Q: The target is the curli-like amyloid fiber formation chaperone CsgH, from Sphingomonadaceae.

Target: MIRTILPLIAGMMMTVSAHAAEPELKARILVEDAPNAAKRFVGYVTAQQPFEGRYELVGEKKGVAGNAKVKQAGVVKAAPHQLVRLSHLAFGSIAADDHYTIQLKIYRGKDLAAQDQIVK

Starting binder: HLRRIERVTLILDLPAADPDPSDTVVFHVRIGRQRYEIDLPFGARVEITVDDAYDVAVSLVDPSRKVRLRIEILYAPEN

In silico complex, binder last:
Amino acid sequence: MIRTILPLIAGMMMTVSAHAAEPELKARILVEDAPNAAKRFVGYVTAQQPFEGRYELVGEKKGVAGNAKVKQAGVVKAAPHQLVRLSHLAFGSIAADDHYTIQLKIYRGKDLAAQDQIVK
Amino acid sequence: HLRRIERVTLILDLPAADPDPSDTVVFHVRIGRQRYEIDLPFGARVEITVDDAYDVAVSLVDPSRKVRLRIEILYAPEN
């Protein structure tokens, strides 16, 4: 957590928030171009330790064909050091003036454990 | 009058036997004028909220797959 609470940590107690090496769990979105101006967004997670939880992959597009929000959720189970492919979503076509966001969130219980985002 | 679709939900049921955790099923979805390709693990769901649609079509990308898919449609209020 990088909040303003960073300044309250005088001396040696600031290591956690100053070191964005939360490599225990990492979420990534890979973008793949597809025919006819389609784009596919693929969610991945890697974990340093065994992990069980859930994910949300959310895409929102605002464009000439209308607006849409796609929310996809499922279970995450990852072995240590495994690259786990979660799922993907694709918009069938994205016009040049369309705007979109893709967000991948990984939860442990109610706590957000990792995330990634693409905004265009 | 056609009723406007507000949201389409797809739920991919678990099979009778334990699925391969990495196995997924790909669907093509058209809601009104917009098309999606959605890749679901077994037991997962997707919700698609739209603002200008009156029909929906869902198909398996691989028609040889035998799966149970539930489709729920939320329509906008009539008033």

A: All structures and binding outcomes here are computed predictions rather than measurements.

Q: Which way does affinity move with the binder replacements T to D at position 49 and D to Q at position 51?

A: Downward, by prediction. Position 49 keeps its backbone bond to target K69, but loop residue 51 stops hydrogen bonding to target N67. Packing against target A65 and L89 also disappears.

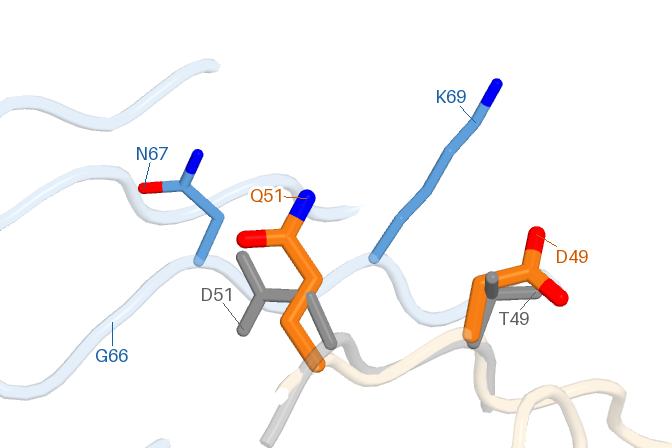
T to D at position 49 and D to Q at position 51, with old side chains gray, new ones orange, and target G66, N67 and K69 blue. Dashes in these pictures mark polar contacts in a single prediction; the discussion ignores those that don't recur across predictions.

Q: What is expected from R to V at position 33 and D to T at position 51?

A: Likely impaired binding relative to the template, the best design so far. Loop residue 33 nearly loses target A65, while threonine bonds only to the backbone of target N67. Either replacement could be responsible.

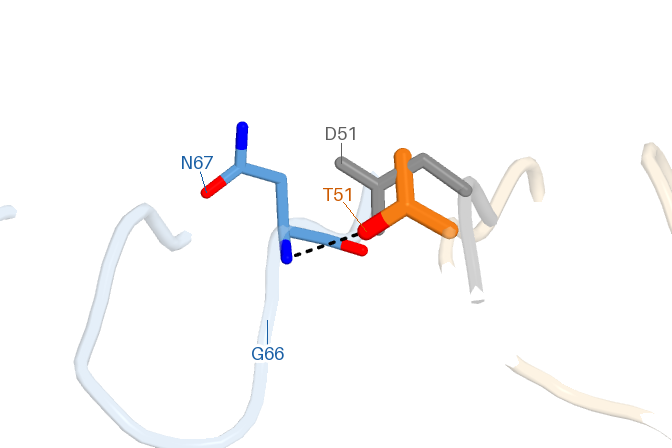
D to T at position 51, beside target G66 and N67.

Q: Following I to N at position 38 and V to I at position 46, how does the variant compare?

A: It is predicted to bind far worse. In binder strand 3, I38 rests against target L89, which polar asparagine only grazes, perhaps sacrificing hydrophobic contact. Position 46 keeps target Q72 but loses K71, and binder E37 loses its salt bridge to target R40.

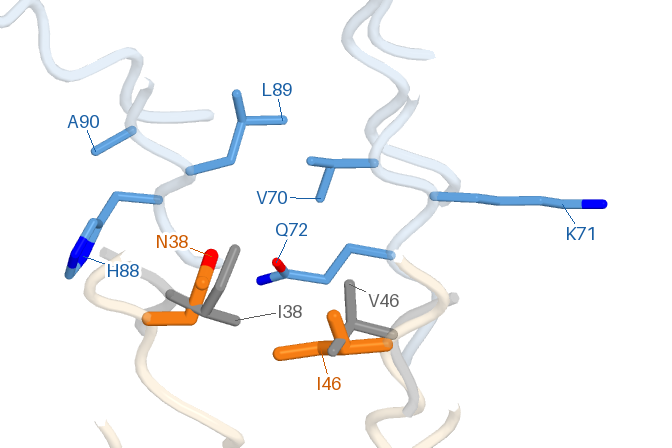
I to N at position 38 and V to I at position 46, near target K71, Q72 and L89.

Q: Could Q to M at position 34 and D to T at position 51 weaken the interaction?

A: Yes, the predicted weakening is large. Binder Q34 hydrogen bonds to target K61 and N67, a role methionine suits poorly. The variant has no reliable modelled placement, however, so the cause is uncertain.

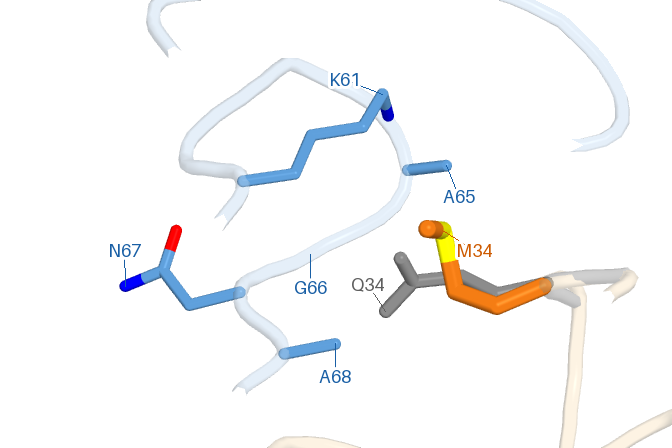
Q to M at position 34, near target K61, A65 and N67.

Q: Evaluate T to L at position 24 and A to G at position 44: better, worse or equivalent?

A: A better predicted binder, and the new template. Loop residue 24 brushes target R85 and L86, and now S87; position 44 stays marginally near target A73 and leaves G74. These faint contacts do not explain the gain.

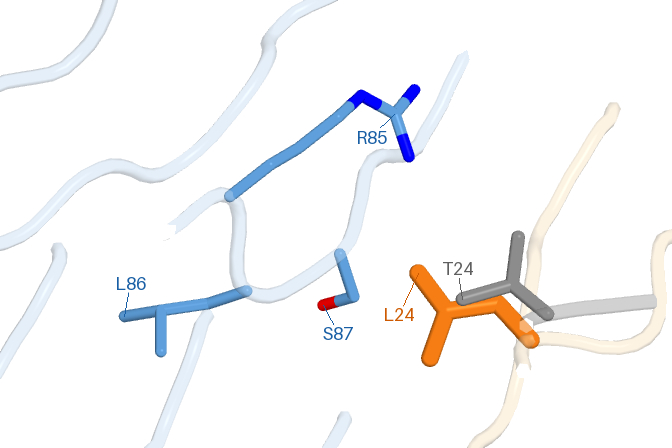
T to L at position 24, beside target R85, L86 and S87.

Q: Do R to L at position 45 and V to E at position 46 leave binding unchanged?

A: No, predicted binding drops sharply. Position 45 retains its backbone bond to target A73. Glutamate adds a hydrogen bond to target Q72 but also lies against hydrophobic V70, possibly a costly place for a charge. Binder I38 loses target L89.

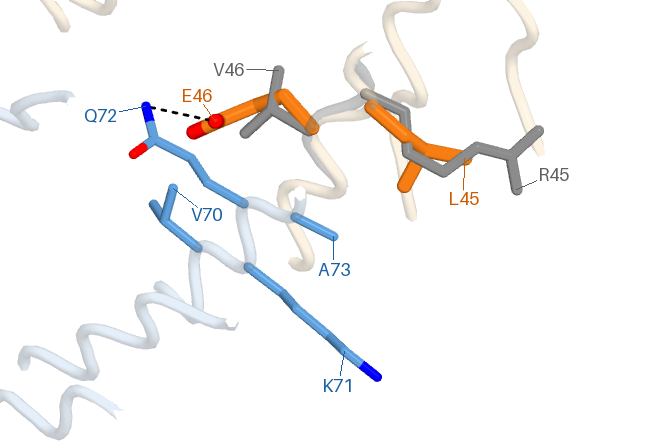
R to L at position 45 and V to E at position 46, along target V70 to A73.

Q: Where does affinity go with V to A at position 46 and T to S at position 49?

A: It is predicted to stay about level. These smaller strand 4 residues preserve the packing against target Q72 and the backbone bond to target K69, suggesting bulk is dispensable here. The template stays.

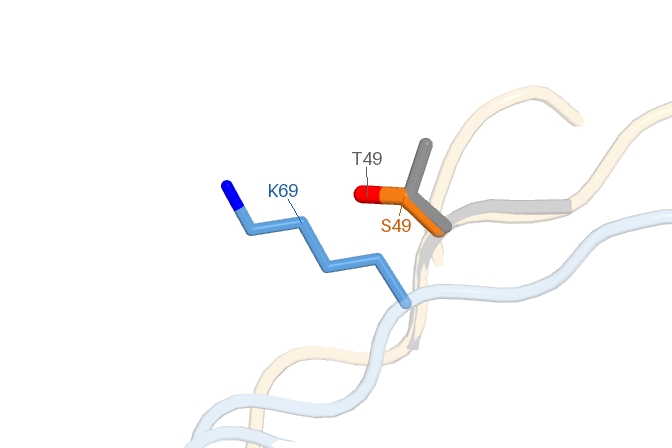
T to S at position 49, beside target K69.

Q: What is the expected outcome of I to H at position 38 and I to L at position 48?

A: Likely much impaired. Position 48 still meets target V70. Histidine keeps target L89 and hydrogen bonds to Q72, but binder E37 and D39 lose backbone bonds to target A90 and Q72, respectively, suggesting disturbed strand pairing.

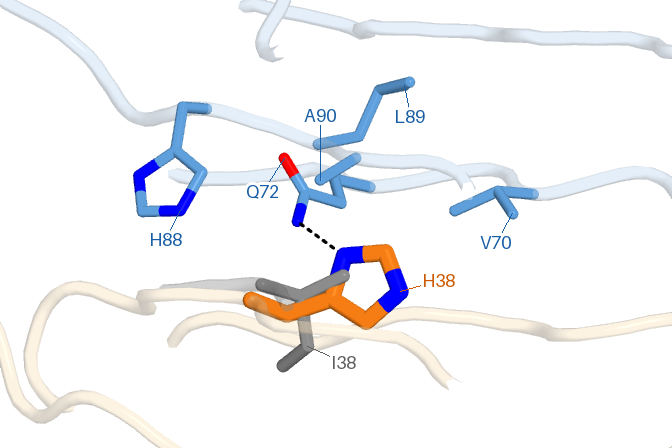
I to H at position 38, among target V70, Q72 and L89.

Q: After E to Y at position 47 and D to Y at position 51, how does binding compare?

A: It is modelled as far worse. Position 47 keeps its backbone bond to target K71, and position 51 trades side-chain hydrogen bonds to target N67 for a backbone pairing. Removing negative charges near a lysine-bearing target strand may contribute.

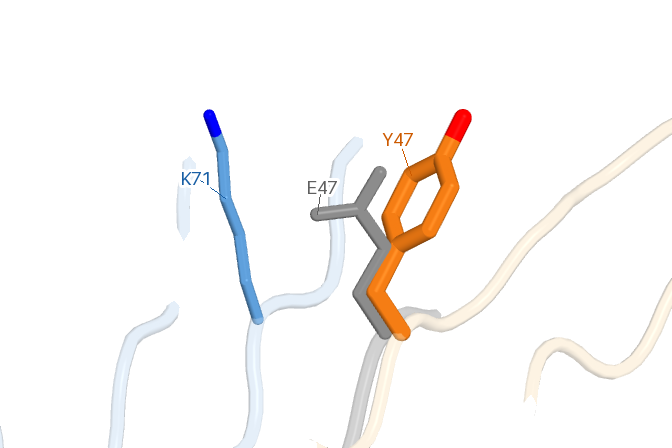
E to Y at position 47, beside target K71.

Q: Could Q to V at position 34 and I to N at position 38 weaken binding?

A: Yes, greatly, according to the prediction. Valine forfeits glutamine's bonds to target K61 and N67. Asparagine hydrogen bonds to target Q72 but gives up isoleucine's packing there and against L89.

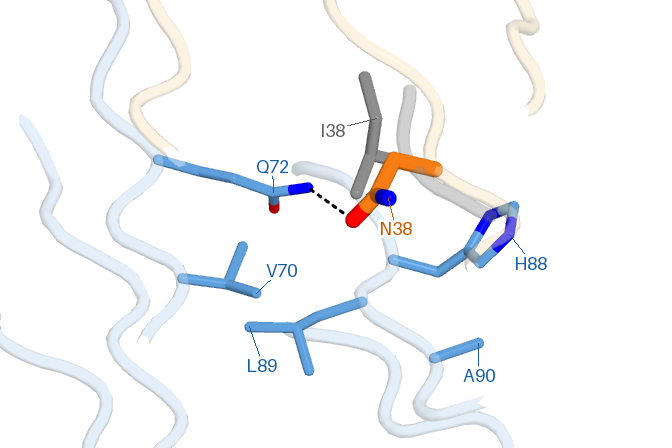
I to N at position 38, near target Q72 and L89.

Q: How do L to K at position 24 and V to A at position 46 rate?

A: Better in predicted binding, and both carry forward. Where leucine only grazes, lysine hydrogen bonds to the backbone of target R85 and lies against L86. Alanine keeps target Q72 and also appears in an earlier neutral variant, which hints at lysine's importance without isolating it.

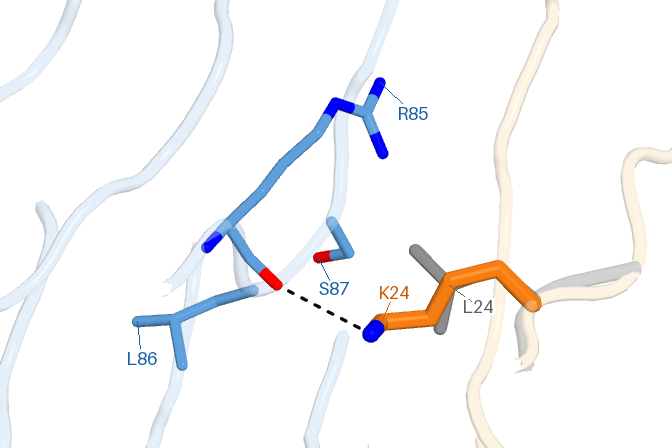
L to K at position 24, beside target R85, L86 and S87.

Q: Is binding unchanged by Y to F at position 36 and D to S at position 39?

A: No, predicted binding rises, making this the template. Phenylalanine covers target A68, V70 and F91 as tyrosine does, so this nonpolar patch seems not to need the hydroxyl. Serine keeps the hydrogen bonds to target H88 but loses the salt bridge to R85. Binder Q34 regains a bond to target N67. Neither replacement can be credited alone.

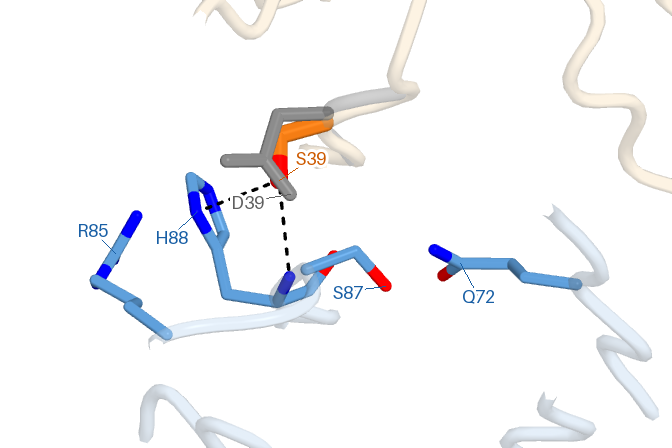
D to S at position 39, near target Q72, R85 and H88.

Q: Which way does affinity move with P to Q at position 21 and D to T at position 51?

A: Downward, as computed. Proline's loop contact with target K77 disappears, while threonine preserves the contacts with target N67. Binder S39 and A46 also lose their hold on target Q72.

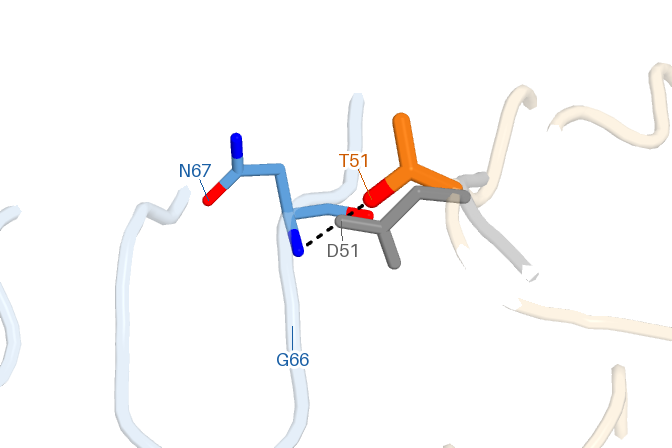
D to T at position 51, beside target G66 and N67.

Q: What is expected of V to N at position 26 and F to I at position 36?

A: Likely comparable binding, so the template stays. Position 26, in strand 2, nearly loses target H88, and isoleucine retains only V70 of the target's nonpolar patch. New hydrogen bonds to the backbone of target A65 may compensate.

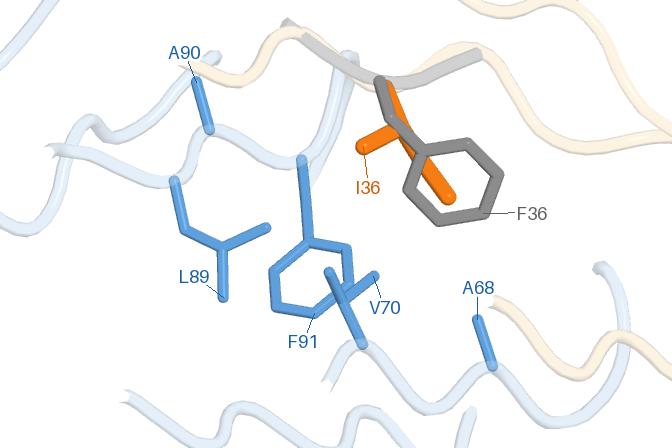
F to I at position 36, near target A68, V70 and F91.

Q: Following F to L at position 36 and D to H at position 51, how does the variant compare?

A: It is predicted to bind comparably and is not kept. Leucine retains only target F91, though binder Q34 and V50 now reach target A68. Histidine loses a hydrogen bond but maintains backbone pairing with target N67.

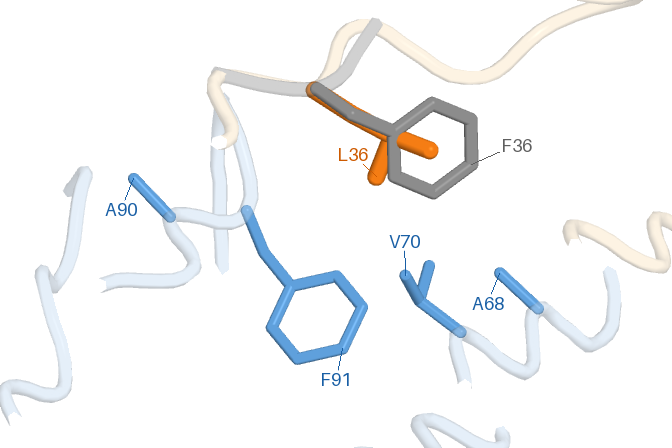
F to L at position 36, near target A68, V70 and F91.

Q: Could K to L at position 24 and Q to K at position 34 weaken the interaction?

A: Unlikely; predicted binding stays similar, and the template stands. Leucine rests against target R85 and L86 without lysine's hydrogen bonds, while position 34 shifts its bond from the backbone of target N67 to that of A65.

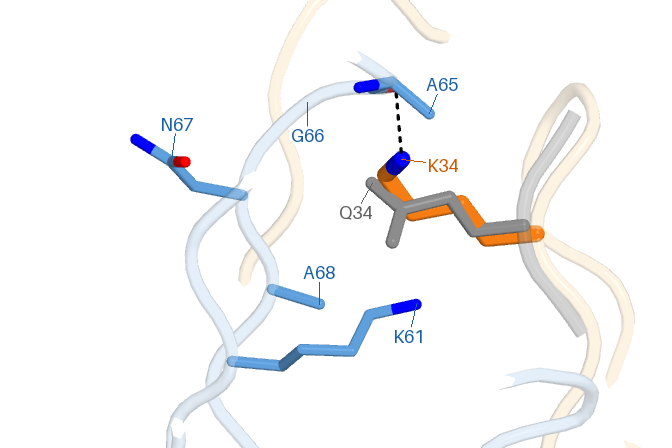
Q to K at position 34, near target A65, G66 and N67.

Q: Which design ranks best overall?

A: The variant with K24, F36, S39, G44 and A46. It has a confidently modelled interface and far better predicted binding than the start.

Its sequence: HLRRIERVTLILDLPAADPDPSDKVVFHVRIGRQRFEISLPFGGRAEITVDDAYDVAVSLVDPSRKVRLRIEILYAPEN

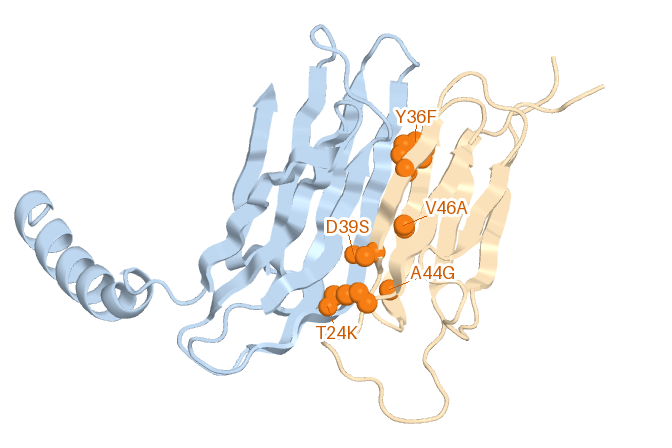
The final complex, with the target pale blue, the binder pale orange, and side chains that differ from the start as orange spheres.

Q: What does this target want from a binder?

A: The predictions favor strand pairing: binder positions 35, 37 and 39 with target G92, A90 and H88, and binder positions 45, 47, 49 and 51 with target A73, K71, K69 and N67.

Among binder side chains, they favor a hydrophobic residue at 36 facing target V70 and F91, isoleucine at 38, and small residues at 39 and 46, with serine at 39 bonding to target H88. Hydrogen-bond donors suit 24 and 34, though leucine can serve at 24. The best design also keeps E37 against target R40 and I48 against target V70.

They disfavor polar residues at 38, glutamate at 46, nonpolar residues at 34 and most tested departures from aspartate at 51, histidine excepted. Each of these comes paired with another replacement, so individual blame remains an inference.